Changing a minibinder against a Paenibacillus DUF4183 protein

The target is a DUF4183 domain-containing protein from Paenibacillus.

Target sequence: MPEINVLPTTLRYFYVLMSEVNLDDPFVISAGQFTDDDGNQAFQSIMVGPNSSSTVYINGMIQEGRIYTITSEALTLYSPGDVLLAGTPILLEVLYLTVQVVA

Starting binder sequence: SNPFNSKRTIISLLKEAYELADSKEELKVYIKQLFDWIEKNSSMFSPSDKEWKEIGEFADKLIEEK

Backbone model:
């Protein structure tokens, strides 16, 4: 009988603001604007779904879920009253689970 | 944040096991292995007793459909 495993995968999506951003309006970072751990723009989509857990860090500080939404296409920030400065690093970390057959 | 929703995630893992199985018998084995894995990783998942009942009912439906 074949066996199954659940494989966790961690993906990290990096972005640095090019200019000051006022979060009174939604700010959209498309999947292709993120870079990987090596600084390459290697993404066409963000790996999210019911099997995923995601965390957003701004300036290294974890953000509560009410100020962002994530789709496979983009991260959107919306936090009225907040302003992010140019050079602010944003990290999106996704833990994603898949089921595999083990031969 | 978008943390794991225990019921939603377990339901989705069950659907993946369903798609991988070629028979009702394989699916039963995969579902048992999946539940064993979830128990070993209980720090990650905390479904309520009600949620566990709903998850089990969903698993039974998948077995019947295969």
């Amino acid at each position: 009988m074949p066996e199954i495993n659940v494989l966790p995968t961690t993906l990290r999506y990096f972005y640095v603001l090019m200019s000051e951003v006022n979060l009174d309006d939604p700010f959209v970072i498309s999947a292709g604007q993120f870079t990987d751990d090596d600084g390459n723009q290697a993404f066409q989509s963000i790996m999210v779904g019911p099997n995923s857990s995601s965390t957003v860090y701004i300036n290294g500080m974890i953000q509560e879920g009410r100020i962002y939404t994530i789709t496979s296409e983009a991260l959107t920030l919306y936090s009225p009253g907040d302003v992010l400065l140019a050079g602010t690093p944003i990290l999106l970390e996704v833990l994603y689970l898949t089921v595999q057959v083990v031969a | 944040s978008n943390p794991f929703n225990s019921k939603r995630t377990i339901i989705s893992l069950l659907k993946e096991a369903y798609e991988l199985a070629d028979s009702k018998e394989e699916l039963k084995v995969y579902i048992k292995q999946l539940f064993d894995w979830i128990e070993k990783n209980s720090s990650m998942f905390s479904p309520s007793d009600k949620e566990w009942k709903e998850i089990g009912e969903f698993a039974d439906k998948l077995i019947e459909e295969k």

Every structure and every shift in binding described here is a prediction, not a measurement.

1. Problem: With the starting binder as the template, what does N2→D + L13→R do? Solution: The variant comes out far behind in the prediction and is dropped. In the template, loop residue N2 shares a backbone hydrogen bond with target S54, and L13 in the first helix rests against target V99. The variant cannot be placed reliably, so its contacts are unknown. Burying arginine's charge beside a valine is a plausible cost, but the aspartate may also contribute.

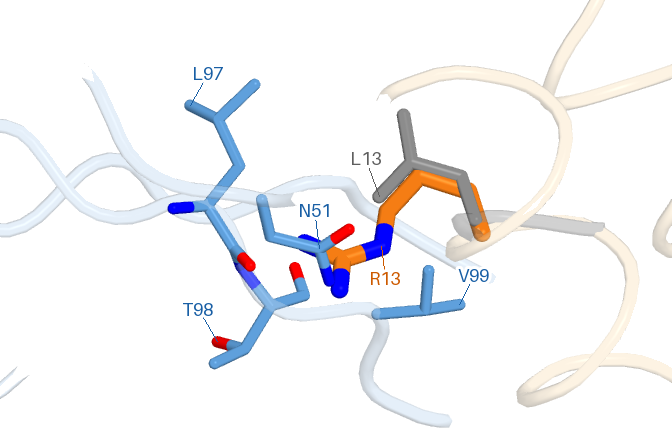
L13→R near target N51, L97, T98 and V99, with the variant laid onto the template's pose, the old side chain gray, the new one orange and target residues blue. These views use one predicted model apiece and draw its polar contacts as dashes; the text follows the consensus of the predictions, so the two can differ.

2. Problem: How does M44→G, in the binder's second helix, fare? Solution: It is predicted to impair binding, so M44 stays. Methionine only grazes target L97, and glycine makes no lasting contact. So faint a contact hardly explains the result, and glycine's tendency to destabilize helices may matter more.

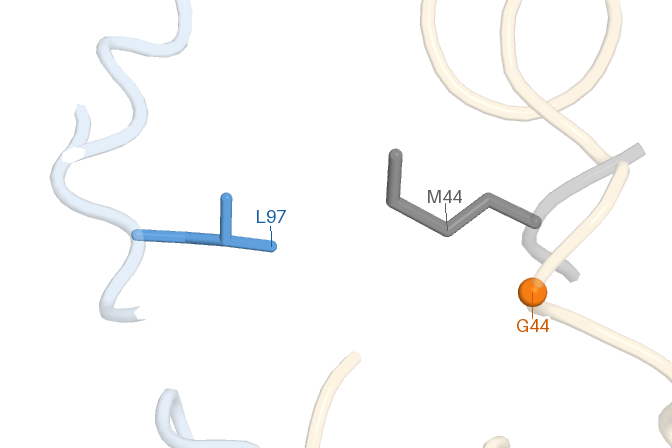
The binder's M44→G change beside target L97.

3. Problem: What follows from L20→A in the binder's first helix? Solution: The change is predicted to be harmless, but brings no gain and is not kept. Leucine lies against target V99, Q100 and V101, whereas alanine just reaches V101. New contacts elsewhere, binder E26 with target P2 and binder Y30 with target E3, may offset the lost packing.

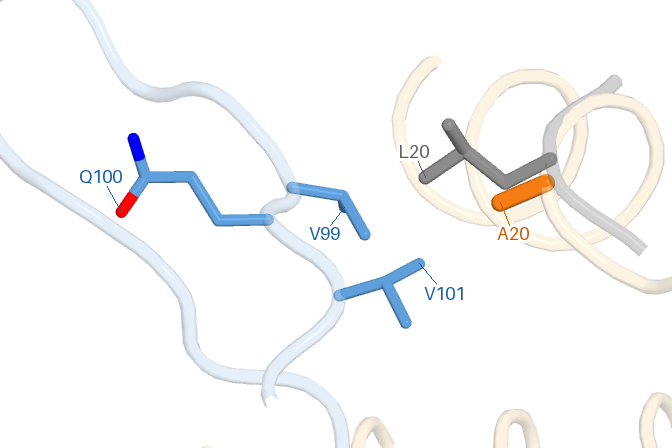
The binder's L20→A change with target V99, Q100 and V101.

4. Problem: What is the effect of R8→L + K40→E? Solution: The pair is predicted to improve binding, and this variant becomes the template. Binder R8 leans on target P50, which the new leucine only brushes, and position 40 has no stable target contact before or after. The contacts therefore do not explain the gain. Both changes make the binder's net charge more negative, which might help, but neither can be credited alone.

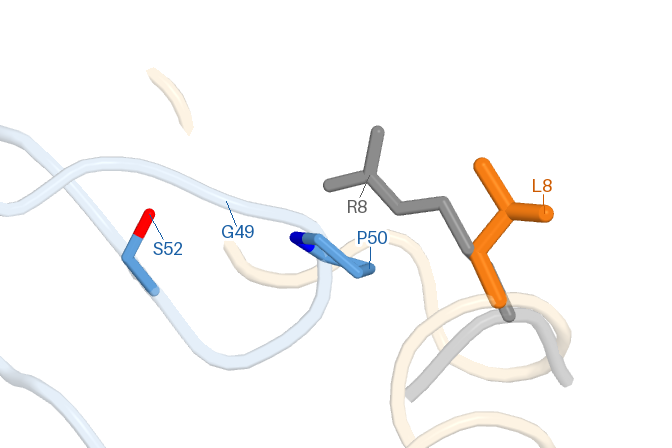
The binder's R8→L change near target G49, P50 and S52.

5. Problem: What happens with F4→Y in the binder's opening loop? Solution: The prediction puts it far behind the template, which keeps F4. Phenylalanine nestles among target N51, S52, S53, L95 and L97. Tyrosine retains these neighbors except L95. It differs only by a hydroxyl, which suggests that this partly hydrophobic site has little room for the polar group or no partner for it.

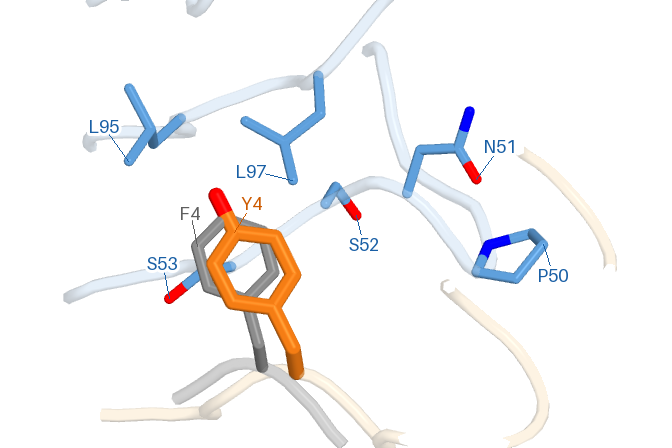
The binder's F4→Y change among target N51, S52, S53, L95 and L97.

6. Problem: How does L13→I + Y30→L compare with the template? Solution: It is predicted to be very harmful and is set aside. In the template, L13 meets target L97 and V99, while Y30 in the second helix covers target P2, I4 and V101. No dependable bound arrangement emerges for the variant. Both replacements are hydrophobic, so shape may be at issue: isoleucine branches closer to the backbone, and leucine lacks tyrosine's broad ring. Their effects cannot be separated.

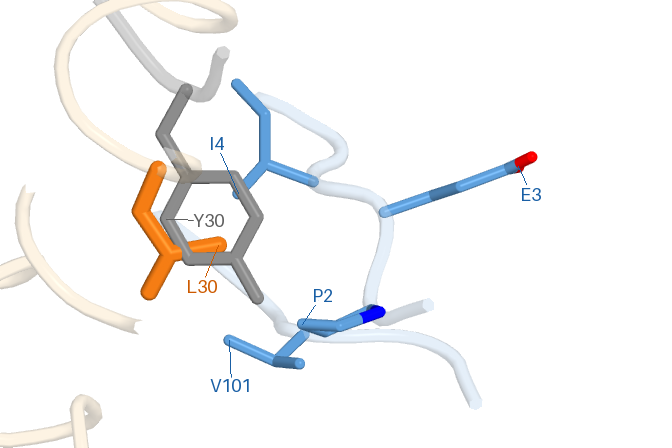
The binder's Y30→L change with target P2, E3, I4 and V101.

7. Problem: What does T9→L do in the binder's first helix? Solution: It comes out about level in the prediction, and the template is unchanged. Threonine hydrogen-bonds to the backbone of target P50. Leucine instead sits against target N51 and L97, and binder E16 picks up contact with target T98. The added packing appears to make up for the lost bond.

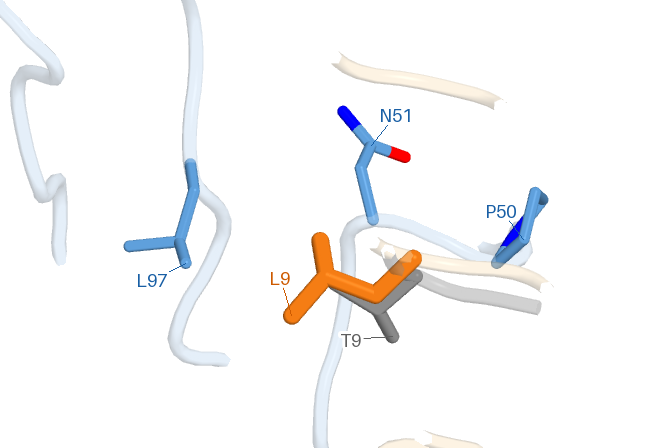
The binder's T9→L change beside target P50, N51 and L97.

8. Problem: Where does Y30→A + Q33→E leave the design? Solution: This variant falls behind in the prediction and is not kept. Alanine at binder position 30 still touches target I4 but loses P2 and V101. Glutamate at 33 preserves glutamine's packing against target E3 and I4, along with the hydrogen bond to the I4 backbone. The missing ring is the visible loss, although a negative charge beside target E3 could also be costly.

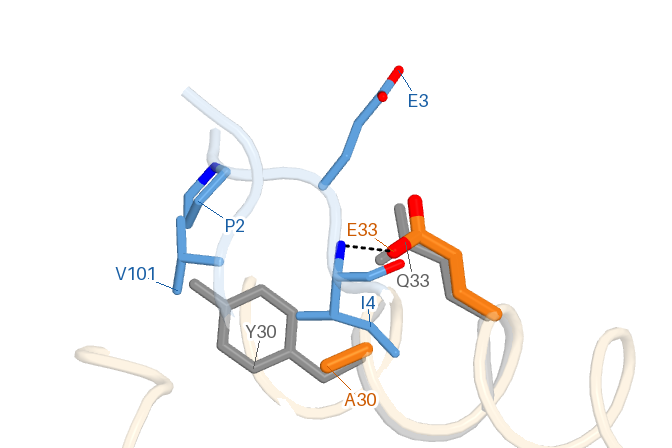
The binder's Y30→A + Q33→E changes with target P2, E3, I4 and V101.

9. Problem: What comes of the charge reversal E16→R? Solution: Binding is predicted to be impaired, so E16 remains. Glutamate hydrogen-bonds to target N51 and to the backbone of target V99. Arginine still lies against V99 but makes neither bond, and binder L13 loses its own contact with V99, while binder T9 gains packing against target P50. The site seems to prefer a hydrogen-bond acceptor, a role arginine's side chain cannot fill.

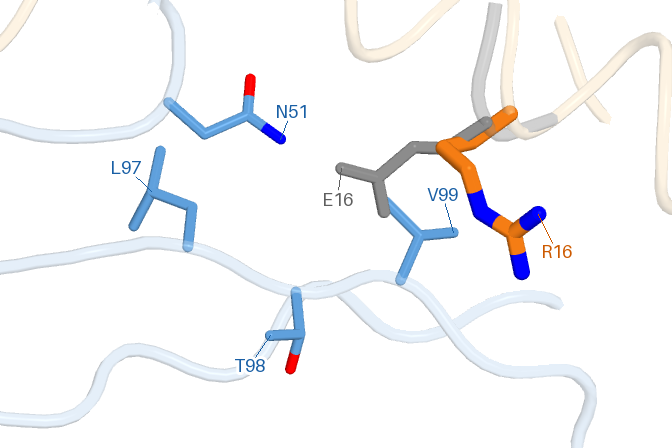
The binder's E16→R change near target N51, L97, T98 and V99.

10. Problem: How does the design respond to L13→V + W37→Y? Solution: The pair is predicted to impair binding severely and is discarded. In the template, L13 contacts target L97 and V99, and W37 contacts target V6 and L97. The variant's placement is too uncertain to assign contacts. Both side chains shrink, which may leave this hydrophobic patch poorly covered. Each variant so far that alters L13 lands far behind, but each also carries a second change.

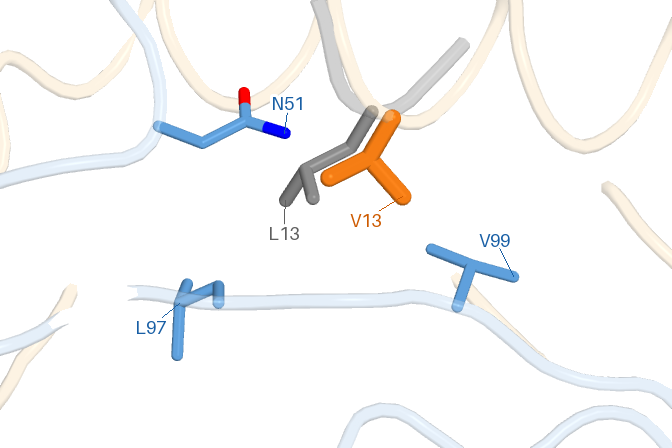
The binder's L13→V change with target N51, L97 and V99.

11. Problem: What does Q33→L do in the binder's second helix? Solution: It is predicted to be harmful, and Q33 is retained. Leucine packs against target E3 and I4 as glutamine does, but the hydrogen bond to the I4 backbone disappears. Because the packing survives, that bond is the likely difference: a hydrocarbon side chain cannot satisfy the polar backbone of a strand.

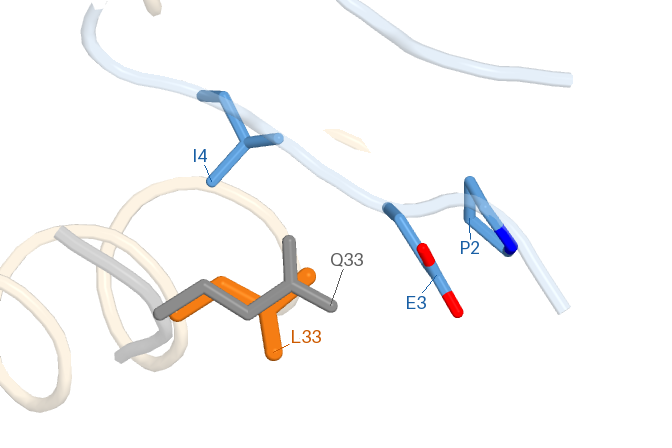
The binder's Q33→L change beside target P2, E3 and I4.

12. Problem: How does S12→H, in the binder's first helix, turn out? Solution: It comes out ahead in the prediction and joins the template. Serine touches target P50 and hydrogen-bonds to target N51. Histidine does both and also packs against N51, while binder E16 gains contact with target T98. The ring probably helps by covering more surface without giving up the polar bond.

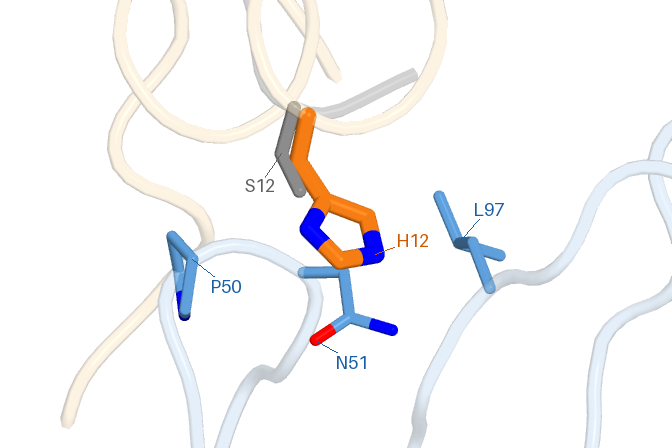
The binder's S12→H change near target P50, N51 and L97.

13. Problem: What is the result of Y30→R? Solution: The variant is predicted to bind far less well, so Y30 stays. Arginine keeps contact with target I4 and V101, reaches M1, and trades packing against P2 for a hydrogen bond to its backbone. Binder L13 also gains target V6. However, binder Q33 loses its contact with target E3 and its bond to the I4 backbone, and binder L20 loses target Q100. A flexible, charged chain seems to suit this nonpolar patch poorly and to disturb its neighbors.

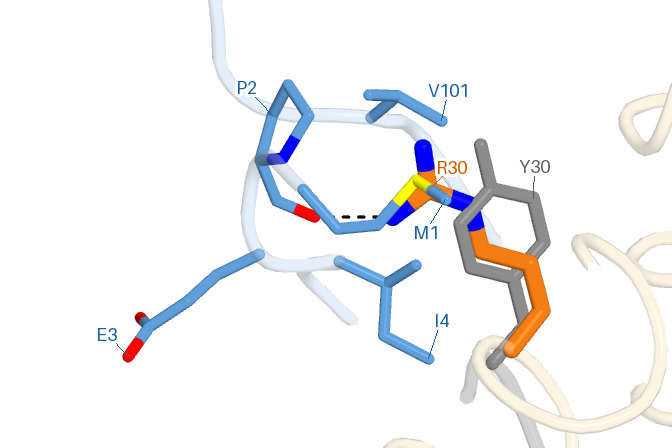
The binder's Y30→R change among target M1, P2, E3, I4 and V101.

14. Problem: What does N2→Q do in the binder's opening loop? Solution: The change is predicted to be helpful and is carried forward. Both residues touch target Y68 and use their own backbone to bond with target S54 and Y68. Glutamine gives up a bond to target S53, but adds bonds to the backbones of target G65 and Y68 and packs against G65. Binder L8 also settles against target P50. The extra methylene plausibly lets the amide reach groups that asparagine cannot.

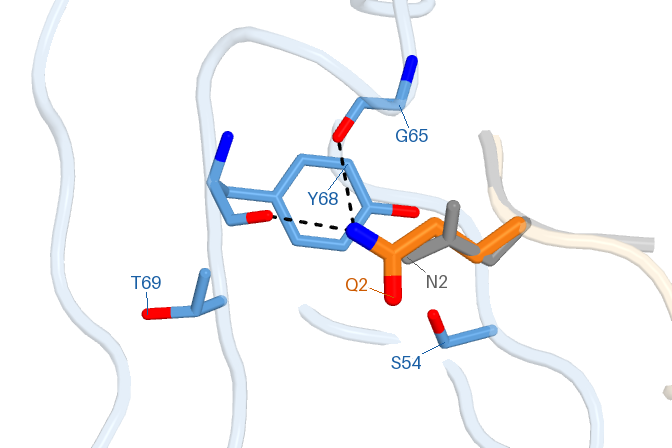
The binder's N2→Q change with target S54, G65, Y68 and T69.

15. Problem: How does Q2→Y + L20→Y fare? Solution: It comes out far behind in the prediction, and neither change is kept. Binder Y2 retains most of glutamine's contacts, losing the bond to the backbone of target Y68 and gaining one to target S53. Binder Y20 keeps leucine's neighbors and adds a bond to the backbone of target V99, while binder S1 gains one to target Y68. These contacts do not account for so large a drop, though the bulky rings may strain the fit.

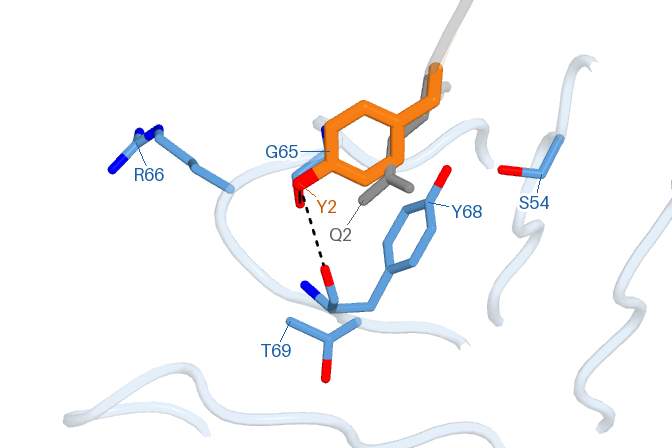
The binder's Q2→Y change near target S54, G65, R66 and Y68.

16. Problem: What happens with Q2→N + L20→K? Solution: The pair is predicted to impair binding, so the template stands. Binder N2 regains the bond to target S53 but lacks glutamine's packing and side-chain bonds at target G65 and Y68. Binder K20 touches target V99 and V101 but not Q100. Undoing the change from variant 14 could explain the decline, which leaves lysine's share uncertain.

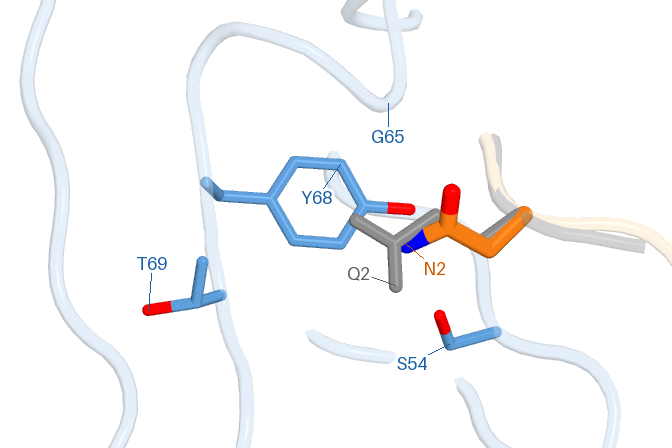
The binder's Q2→N change with target S54, G65, Y68 and T69.

The best design is variant 14, which carries N2→Q + R8→L + S12→H + K40→E and comes out far ahead of the starting binder in the prediction.

Final binder sequence: SQPFNSKLTIIHLLKEAYELADSKEELKVYIKQLFDWIEENSSMFSPSDKEWKEIGEFADKLIEEK

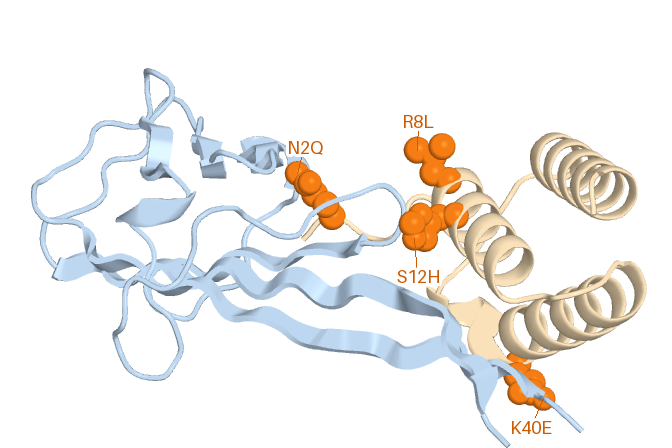
The whole final complex, with the target pale blue, the binder pale orange and the side chains that differ from the start as orange spheres.

Against this target, the predictions favor close hydrophobic packing combined with hydrogen bonds to the target's backbone. In the confidently modelled final interface, binder F4 sits by target L95 and L97, binder L13 by target L97 through V99, binder Y30 by target P2, I4 and V101, and binder W37 by target V6. Single changes support phenylalanine at 4 and tyrosine at 30, while the case for L13 and W37 rests on paired changes.

At the binder's polar positions, the predictions favor glutamine at 2 to reach the backbones of target G65 and Y68, histidine at 12 to both cover and bond with target N51, glutamate at 16 for the backbone of target V99, and a hydrogen-bonding side chain such as glutamine at 33 for the backbone of target I4. Binder L8 and E40 are favored as a pair, and leucine at 9 or alanine at 20 is tolerated. The predictions argue against a hydroxyl on the ring at 4, arginine at 16 or 30, leucine at 33, glycine at 44, and tyrosines at 2 and 20 together.